# Nanobody mutations at a helix and loop of adenylyl-sulfate kinase

Target, adenylyl-sulfate kinase from Actinomycetes: MRPLEFDAVWINGSVGTGKTTTAEAVGAELERLGVPGAVIDVDWLRRAWPAPAGDRFNEALARANIRAIAANFREHGARVIVSAGVIEAAAELGLVSDALAARRMLHVLLTLDPVVAAARLQARHGEDAGLEWHLRRHPELAGILDRAGFKDEVVVDTTRLSPDAAARAIVARVFPPTGTRITE

Starting nanobody: EVQLVESGGRLVRTGGSLRLSCAASGYTSSNYVMGWFRQAPGKEREVVAAILSKGSGAWYADSVKGRFTISRDNAKNTVYLQMNSLKPEDTAVYYCARYDIKEKGDIVELENIYWGQGTQVTVSS

The predicted pose of the binder on its target:
């Protein structure tokens, strides 16, 4: 069984960068390689109402749900838990890593040229009522993430990459570098 | 390979109107996004408006929405930017760009970007 550098992967990015699709592709690549794992879409873990004052996006609830679900996945044998969700502040990374019970979490930040983002959002949403909101939100959130002060993120520019190509690059980071022990 | 030539930039007064043109020549792809970008002195280049080669959508930066209109004439291989109610903060070099894209379902990948040389728009008080 191959050693793992990371036991958790967090796929972060603005709306339209393909966080969920990328997380699913990472999970599929890990499965193809025989690595037991699980995939979490964090947005489904915050969808409760009403939200408490002072936590309008149910961030505390989402972390509590992540903790419970991650514990079950680890007991089931998952070696890597892949999560898709927005983290706007560097301080939150430690909180979600703790919730995942991660020994070491790989933070992946998806980026995307805003014109390509508009084309992707148009293709996905067509002419529905949500399209205009997503077109406005993408650059707003991308700016927040750019200014967040993350230190160890792996930036994956999806402008020219398919989800499968992005996933292969990410999964390569989950394992220790090859050949390093031989030369040292 | 695509070449883009912008034209129509000039000095106009606040509240005035101006129409920019971007003519494309050379190799023609059927699947692309055309857009207008601008760069004011000391600022980063920003997208102003974009239009898909297919579909009905045009996208506008909040700062120009309601004042600017992007359109295309496929027979002339030309994209236009109609600028109304101009303000001094609209002063910039305006660039046309063409993003050649590949679509596979709802997945969109950028293949190439082509840029024009730019056209100066100056809005005086």

The site centres on a target helix running from P114 to R124, where the small nonpolar V115, V116 and A119 lie beside R120 and Q122. Alongside it, a loop from T158 to S162 leads into P163. The starting binder meets the helix with all three complementarity-determining regions (CDRs) and its framework, and reaches the loop with CDR3. It also touches target residues between E127 and R136.

All structures and binding outcomes here are computational estimates, and none has been measured. Numbering is sequential along each chain and follows no antibody scheme. Each mutant is made from, and compared with, the best design so far, called the reference.

## CDR3 along the helix and loop

G57→E in CDR2, with V108→Y and E109→T in CDR3, ranks lower than the start. In the reference, G57 grazes target Q122, V108 rests on target A119 and R120, and E109 lies against target S162. The mutant cannot be placed reliably. Tyrosine may be too bulky beside the helix, but its effect is not separated from the others.

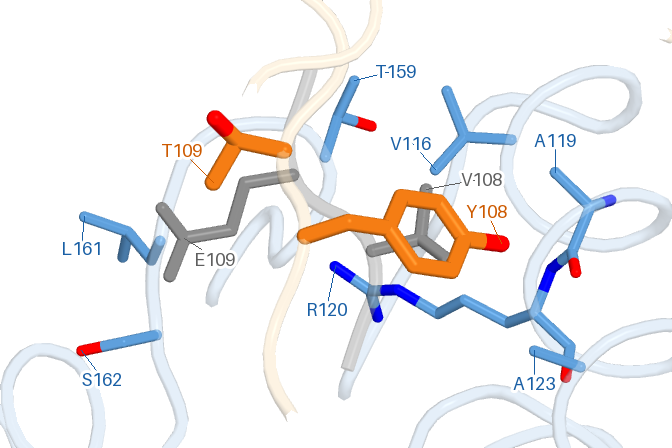
V108→Y and E109→T laid onto the reference pose, with old side chains gray, new ones orange and target residues, including A119, R120 and S162, blue. Throughout, dashed lines are the polar contacts of just the one model drawn; the text follows the consensus of the predictions, so the two can differ.

The CDR3 mutant with Y99→L, D106→E and L110→M also ranks lower. Binder Y99 had hydrogen-bonded to target D113 and covered V115 and V116, while binder L110 sat against target V116, T159 and R160. Binder D106 had no lasting contact. The new pose is uncertain, so disruption at 99 or 110 is only a plausible cause.

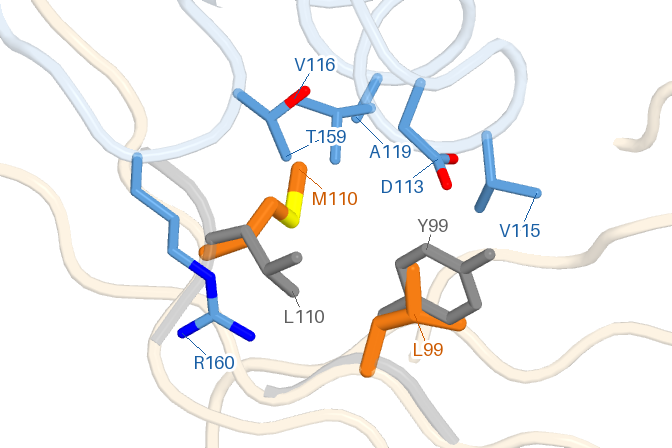
Y99→L and L110→M laid onto the reference pose, near target D113, V115, V116, T159 and R160.

E109→L alone ranks far higher and becomes the reference. Glutamate touched target S162, whereas leucine lies against both L161 and S162. The likely benefit is nonpolar contact without the cost of partly burying a charge. The gain comes even though binder S56 loses its hydrogen bond to target E127.

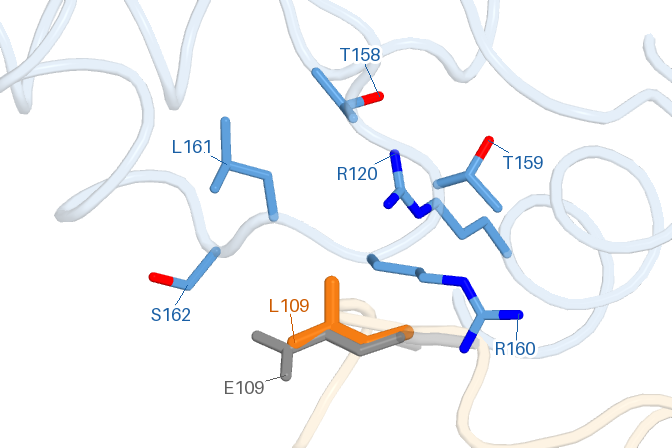
E109→L beside the target loop from T158 to S162.

With E103→R in CDR3, the rank is about unchanged, and the reference stays. Arginine makes fuller contact with target A123, which glutamate only brushed, but alanine offers no partner for either charge.

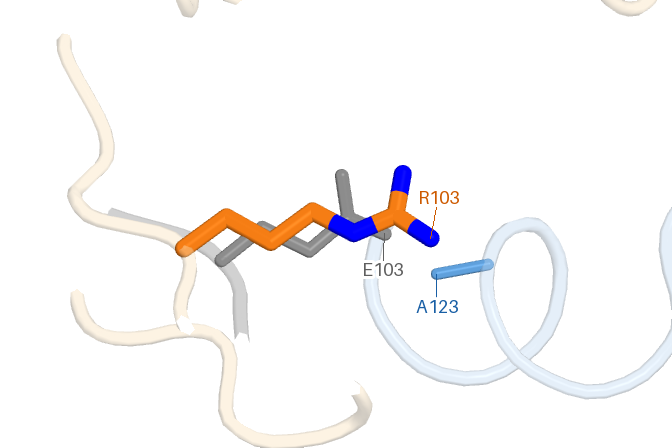
E103→R beside target A123.

Combining I101→L, L109→R and L110→I gives a mutant that ranks far lower. Binder I101 only skimmed target A119, but L109 and L110 both held the target loop, L110 with a backbone-to-backbone hydrogen bond to T159. No dependable pose emerges. A positive charge near target R160, or altered branching at 110, could be responsible.

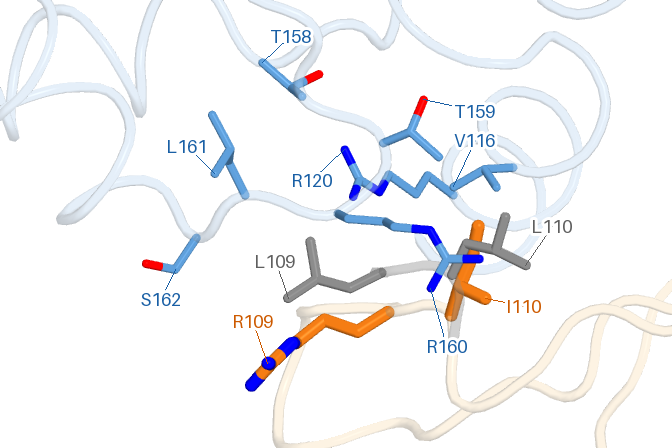
L109→R and L110→I with target V116, R120 and the T158 to S162 loop.

L109→V ranks about level with the reference, so leucine stays. Valine touches target R160 in place of L161 and S162. This suggests that nonpolar character matters more at 109 than one exact fit.

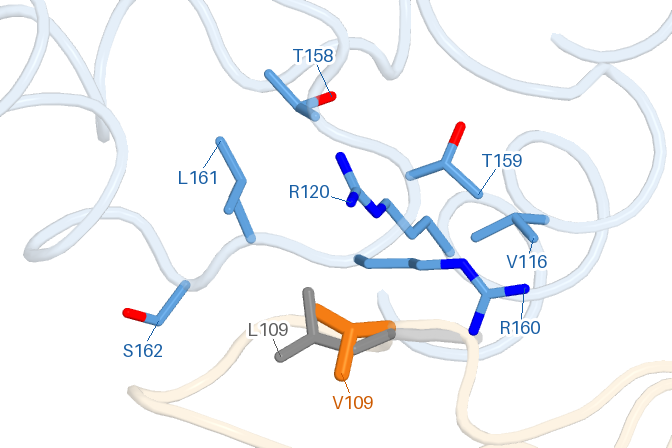
L109→V near target R160, L161 and S162.

## CDR1 and the far end of CDR3

S29→V in CDR1 ranks higher and is carried forward. Neither residue contacts the target consistently, so local contacts do not explain the gain. Elsewhere, binder A50 and W59 take over from V33 and F37 against target V115, and W59 leaves target L135 and gains P114. The mutation may act indirectly, through how the nanobody is seated.

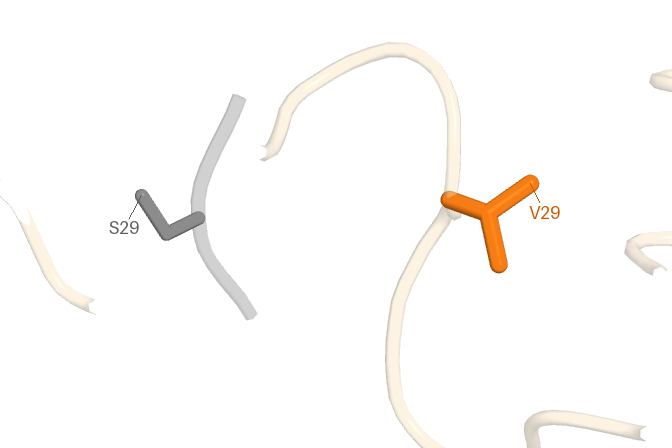
S29→V with the old binder laid onto the new pose and no target residue near enough to draw.

Together, V108→W, L109→E and I113→E rank far lower. Binder V108 had met target R120 through both packing and a backbone hydrogen bond, while binder I113 had no regular partner. The mutant's placement is unresolved. Undoing the favorable leucine at 109 probably contributes, though the other mutations may too.

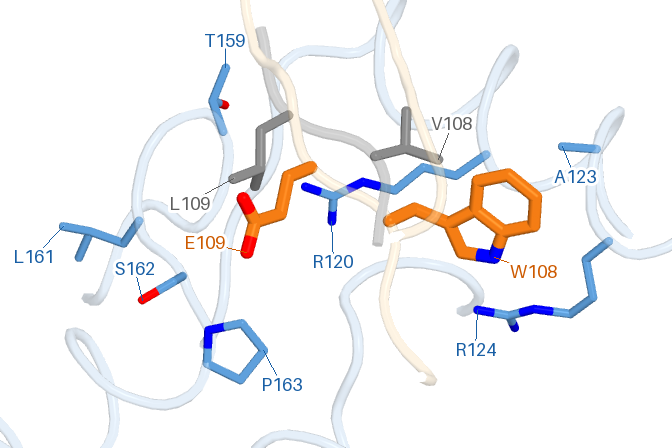
V108→W and L109→E near target R120, A123, L161 and S162.

N112→K leaves the rank essentially where it was and is not kept. Asparagine and lysine both make only glancing contact with target R160, perhaps too little for the added positive charge to matter.

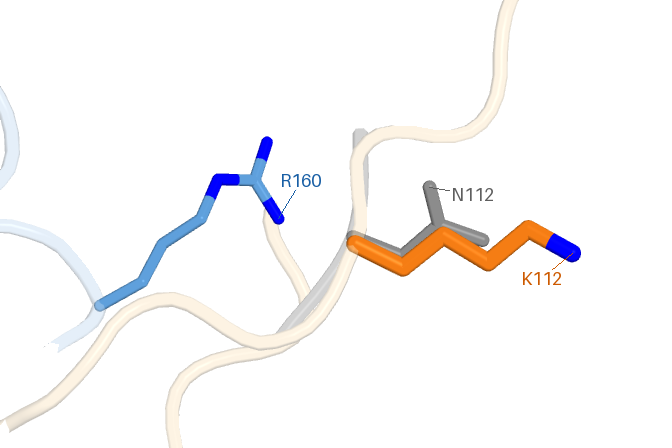
N112→K beside target R160.

## CDR2 and CDR3 around the helix

The CDR2 mutation L52→F ranks lower. Leucine spans target A118, A119 and Q122, and phenylalanine keeps A118 and Q122 but loses A119. A rigid ring may follow this helical surface less well, despite its larger nonpolar area.

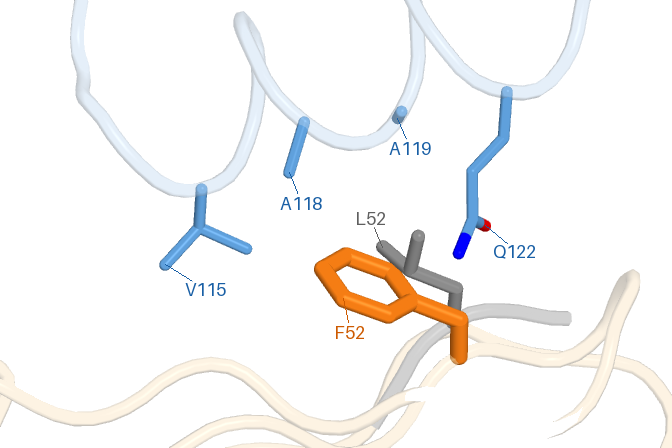
L52→F with target V115, A118, A119 and Q122.

D106→H in CDR3 makes little difference to the rank, so aspartate remains. Neither side chain holds a steady contact with the target in this setting, which fits the result.

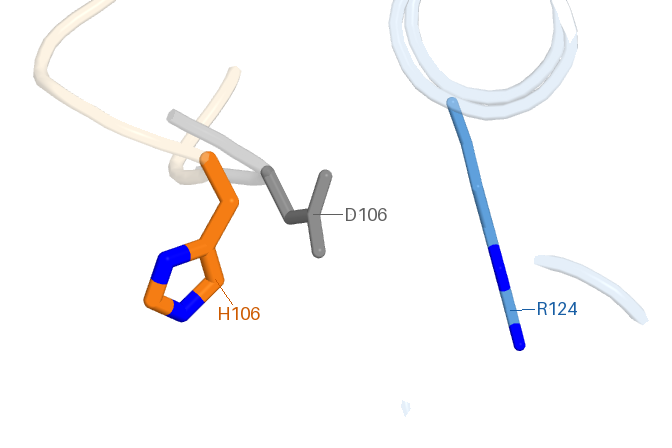
D106→H near target R124.

A mutant carrying I107→D, V108→W and L109→E ranks far lower. Aspartate still touches target P163, but sets a charge against its nonpolar ring. Tryptophan keeps the backbone hydrogen bond to target R120, while its packing moves to A119 and A123. Glutamate gains a hydrogen bond to the backbone of target S162 and gives up L161. The new polar bond apparently fails to repay the losses, although only position 109 has had this exchange tested alone.

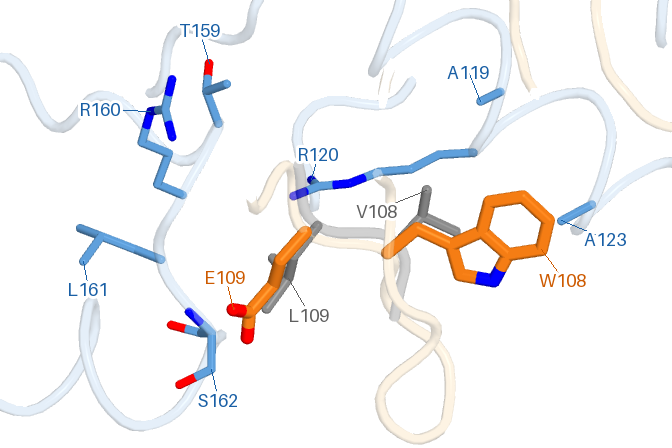
V108→W and L109→E with target A119, R120, A123, L161 and S162.

Y99→R, V108→I and L109→E likewise rank far lower. The old residues leaned on target V115, R120 and the L161 to S162 stretch, respectively, and the new contacts cannot be assigned with confidence. Glutamate at 109 is again a suspect, and arginine seems a poor partner for the nonpolar V115.

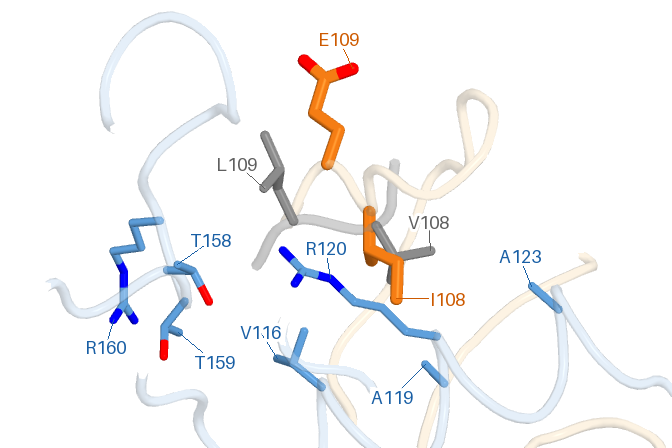
V108→I and L109→E near target V116, A119, R120 and R160.

When L52→T is combined with I107→W and E111→K, the design ranks lower. Threonine adds a hydrogen bond to target Q122 but, like phenylalanine, loses A119. Tryptophan spreads beyond target P163 to G18, T21, R120, T158 and S162, and hydrogen-bonds to the backbone of L161. Lysine retains the backbone hydrogen bond to target R160. A wider footprint therefore need not improve predicted binding. The loss of A119 or a like charge near R160 might outweigh it.

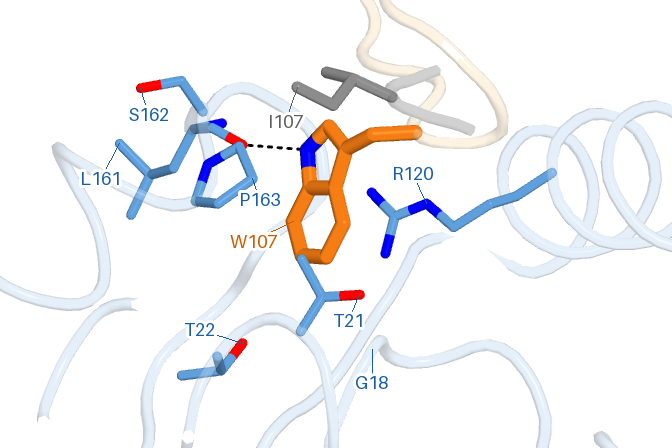
I107→W among target G18, T21, T22, R120, L161, S162 and P163.

On its own, V108→R ranks far lower. Valine sat against target R120, with a backbone hydrogen bond to it, and the arginine mutant finds no trustworthy pose. A long, positive side chain probably crowds the helix and repels R120.

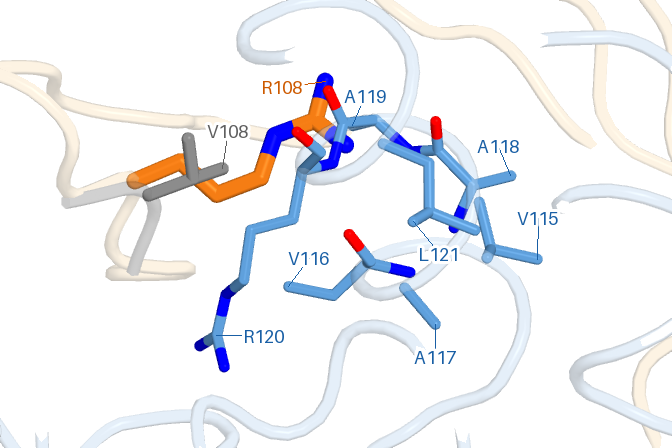
V108→R laid onto the reference pose, beside target V115 to L121.

The CDR3 combination I101→L, E103→R and E111→L ranks higher and becomes the reference. Binder L101 lightly touches target V116 as well as A119, and binder R103 brushes A119 as well as A123. L111 preserves the backbone hydrogen bond to target R160, while the unchanged binder D106 now settles against target R124. Removing negative charge may help CDR3 seat itself, but no single mutation can take the credit, and E103→R alone was neutral earlier.

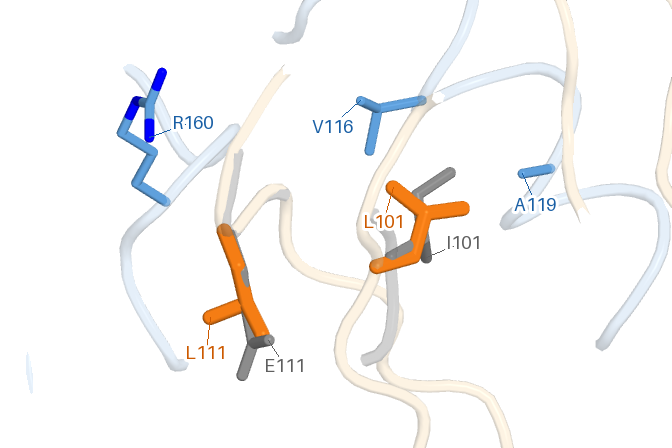
I101→L and E111→L with target V116, A119 and R160.

## The whole interface

The best design carries S29→V, I101→L, E103→R, E109→L and E111→L. It ranks far higher than the start, and its interface is predicted with confidence.

Its sequence: EVQLVESGGRLVRTGGSLRLSCAASGYTVSNYVMGWFRQAPGKEREVVAAILSKGSGAWYADSVKGRFTISRDNAKNTVYLQMNSLKPEDTAVYYCARYDLKRKGDIVLLLNIYWGQGTQVTVSS

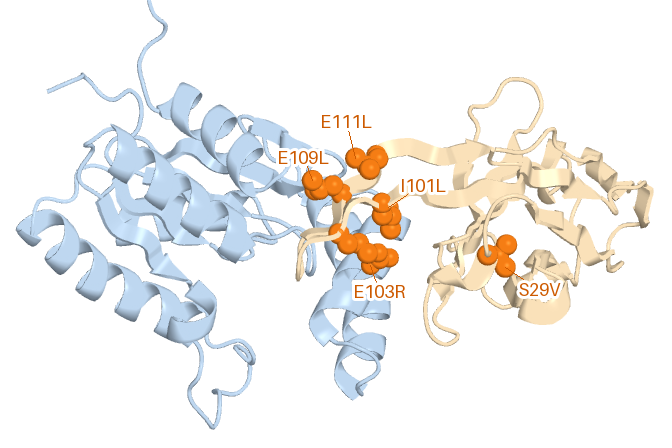
The final complex, with the target pale blue, the binder pale orange and side chains that differ from the start as orange spheres.

The predictions favor a mostly nonpolar CDR3 stretch that bridges the target's helix and loop. Binder I107 meets target P163, a compact V108 fits against A119 and R120, and L110 lies among V116, T159 and R160. The clearest preference is for an aliphatic residue at binder position 109, where leucine and valine do about equally well. Backbone hydrogen bonds from binder 108, 110 and 111 to target R120, T159 and R160 secure this stretch, and binder D106 forms a salt bridge with target R124.

On the helix, binder V47, A50, W59 and Y99 surround target V115 with aliphatic and aromatic side chains, though none is tested singly. Leucine is favored at binder 52, where it reaches target A119.

The predictions argue against glutamate at binder 109, arginine at 108 and phenylalanine at 52. Aromatic residues at 108 and replacements of binder Y99, I107 or L110 also look risky, but that evidence comes only from combined mutations. The single charge changes at binder 103, 106 and 112 leave predicted binding much the same.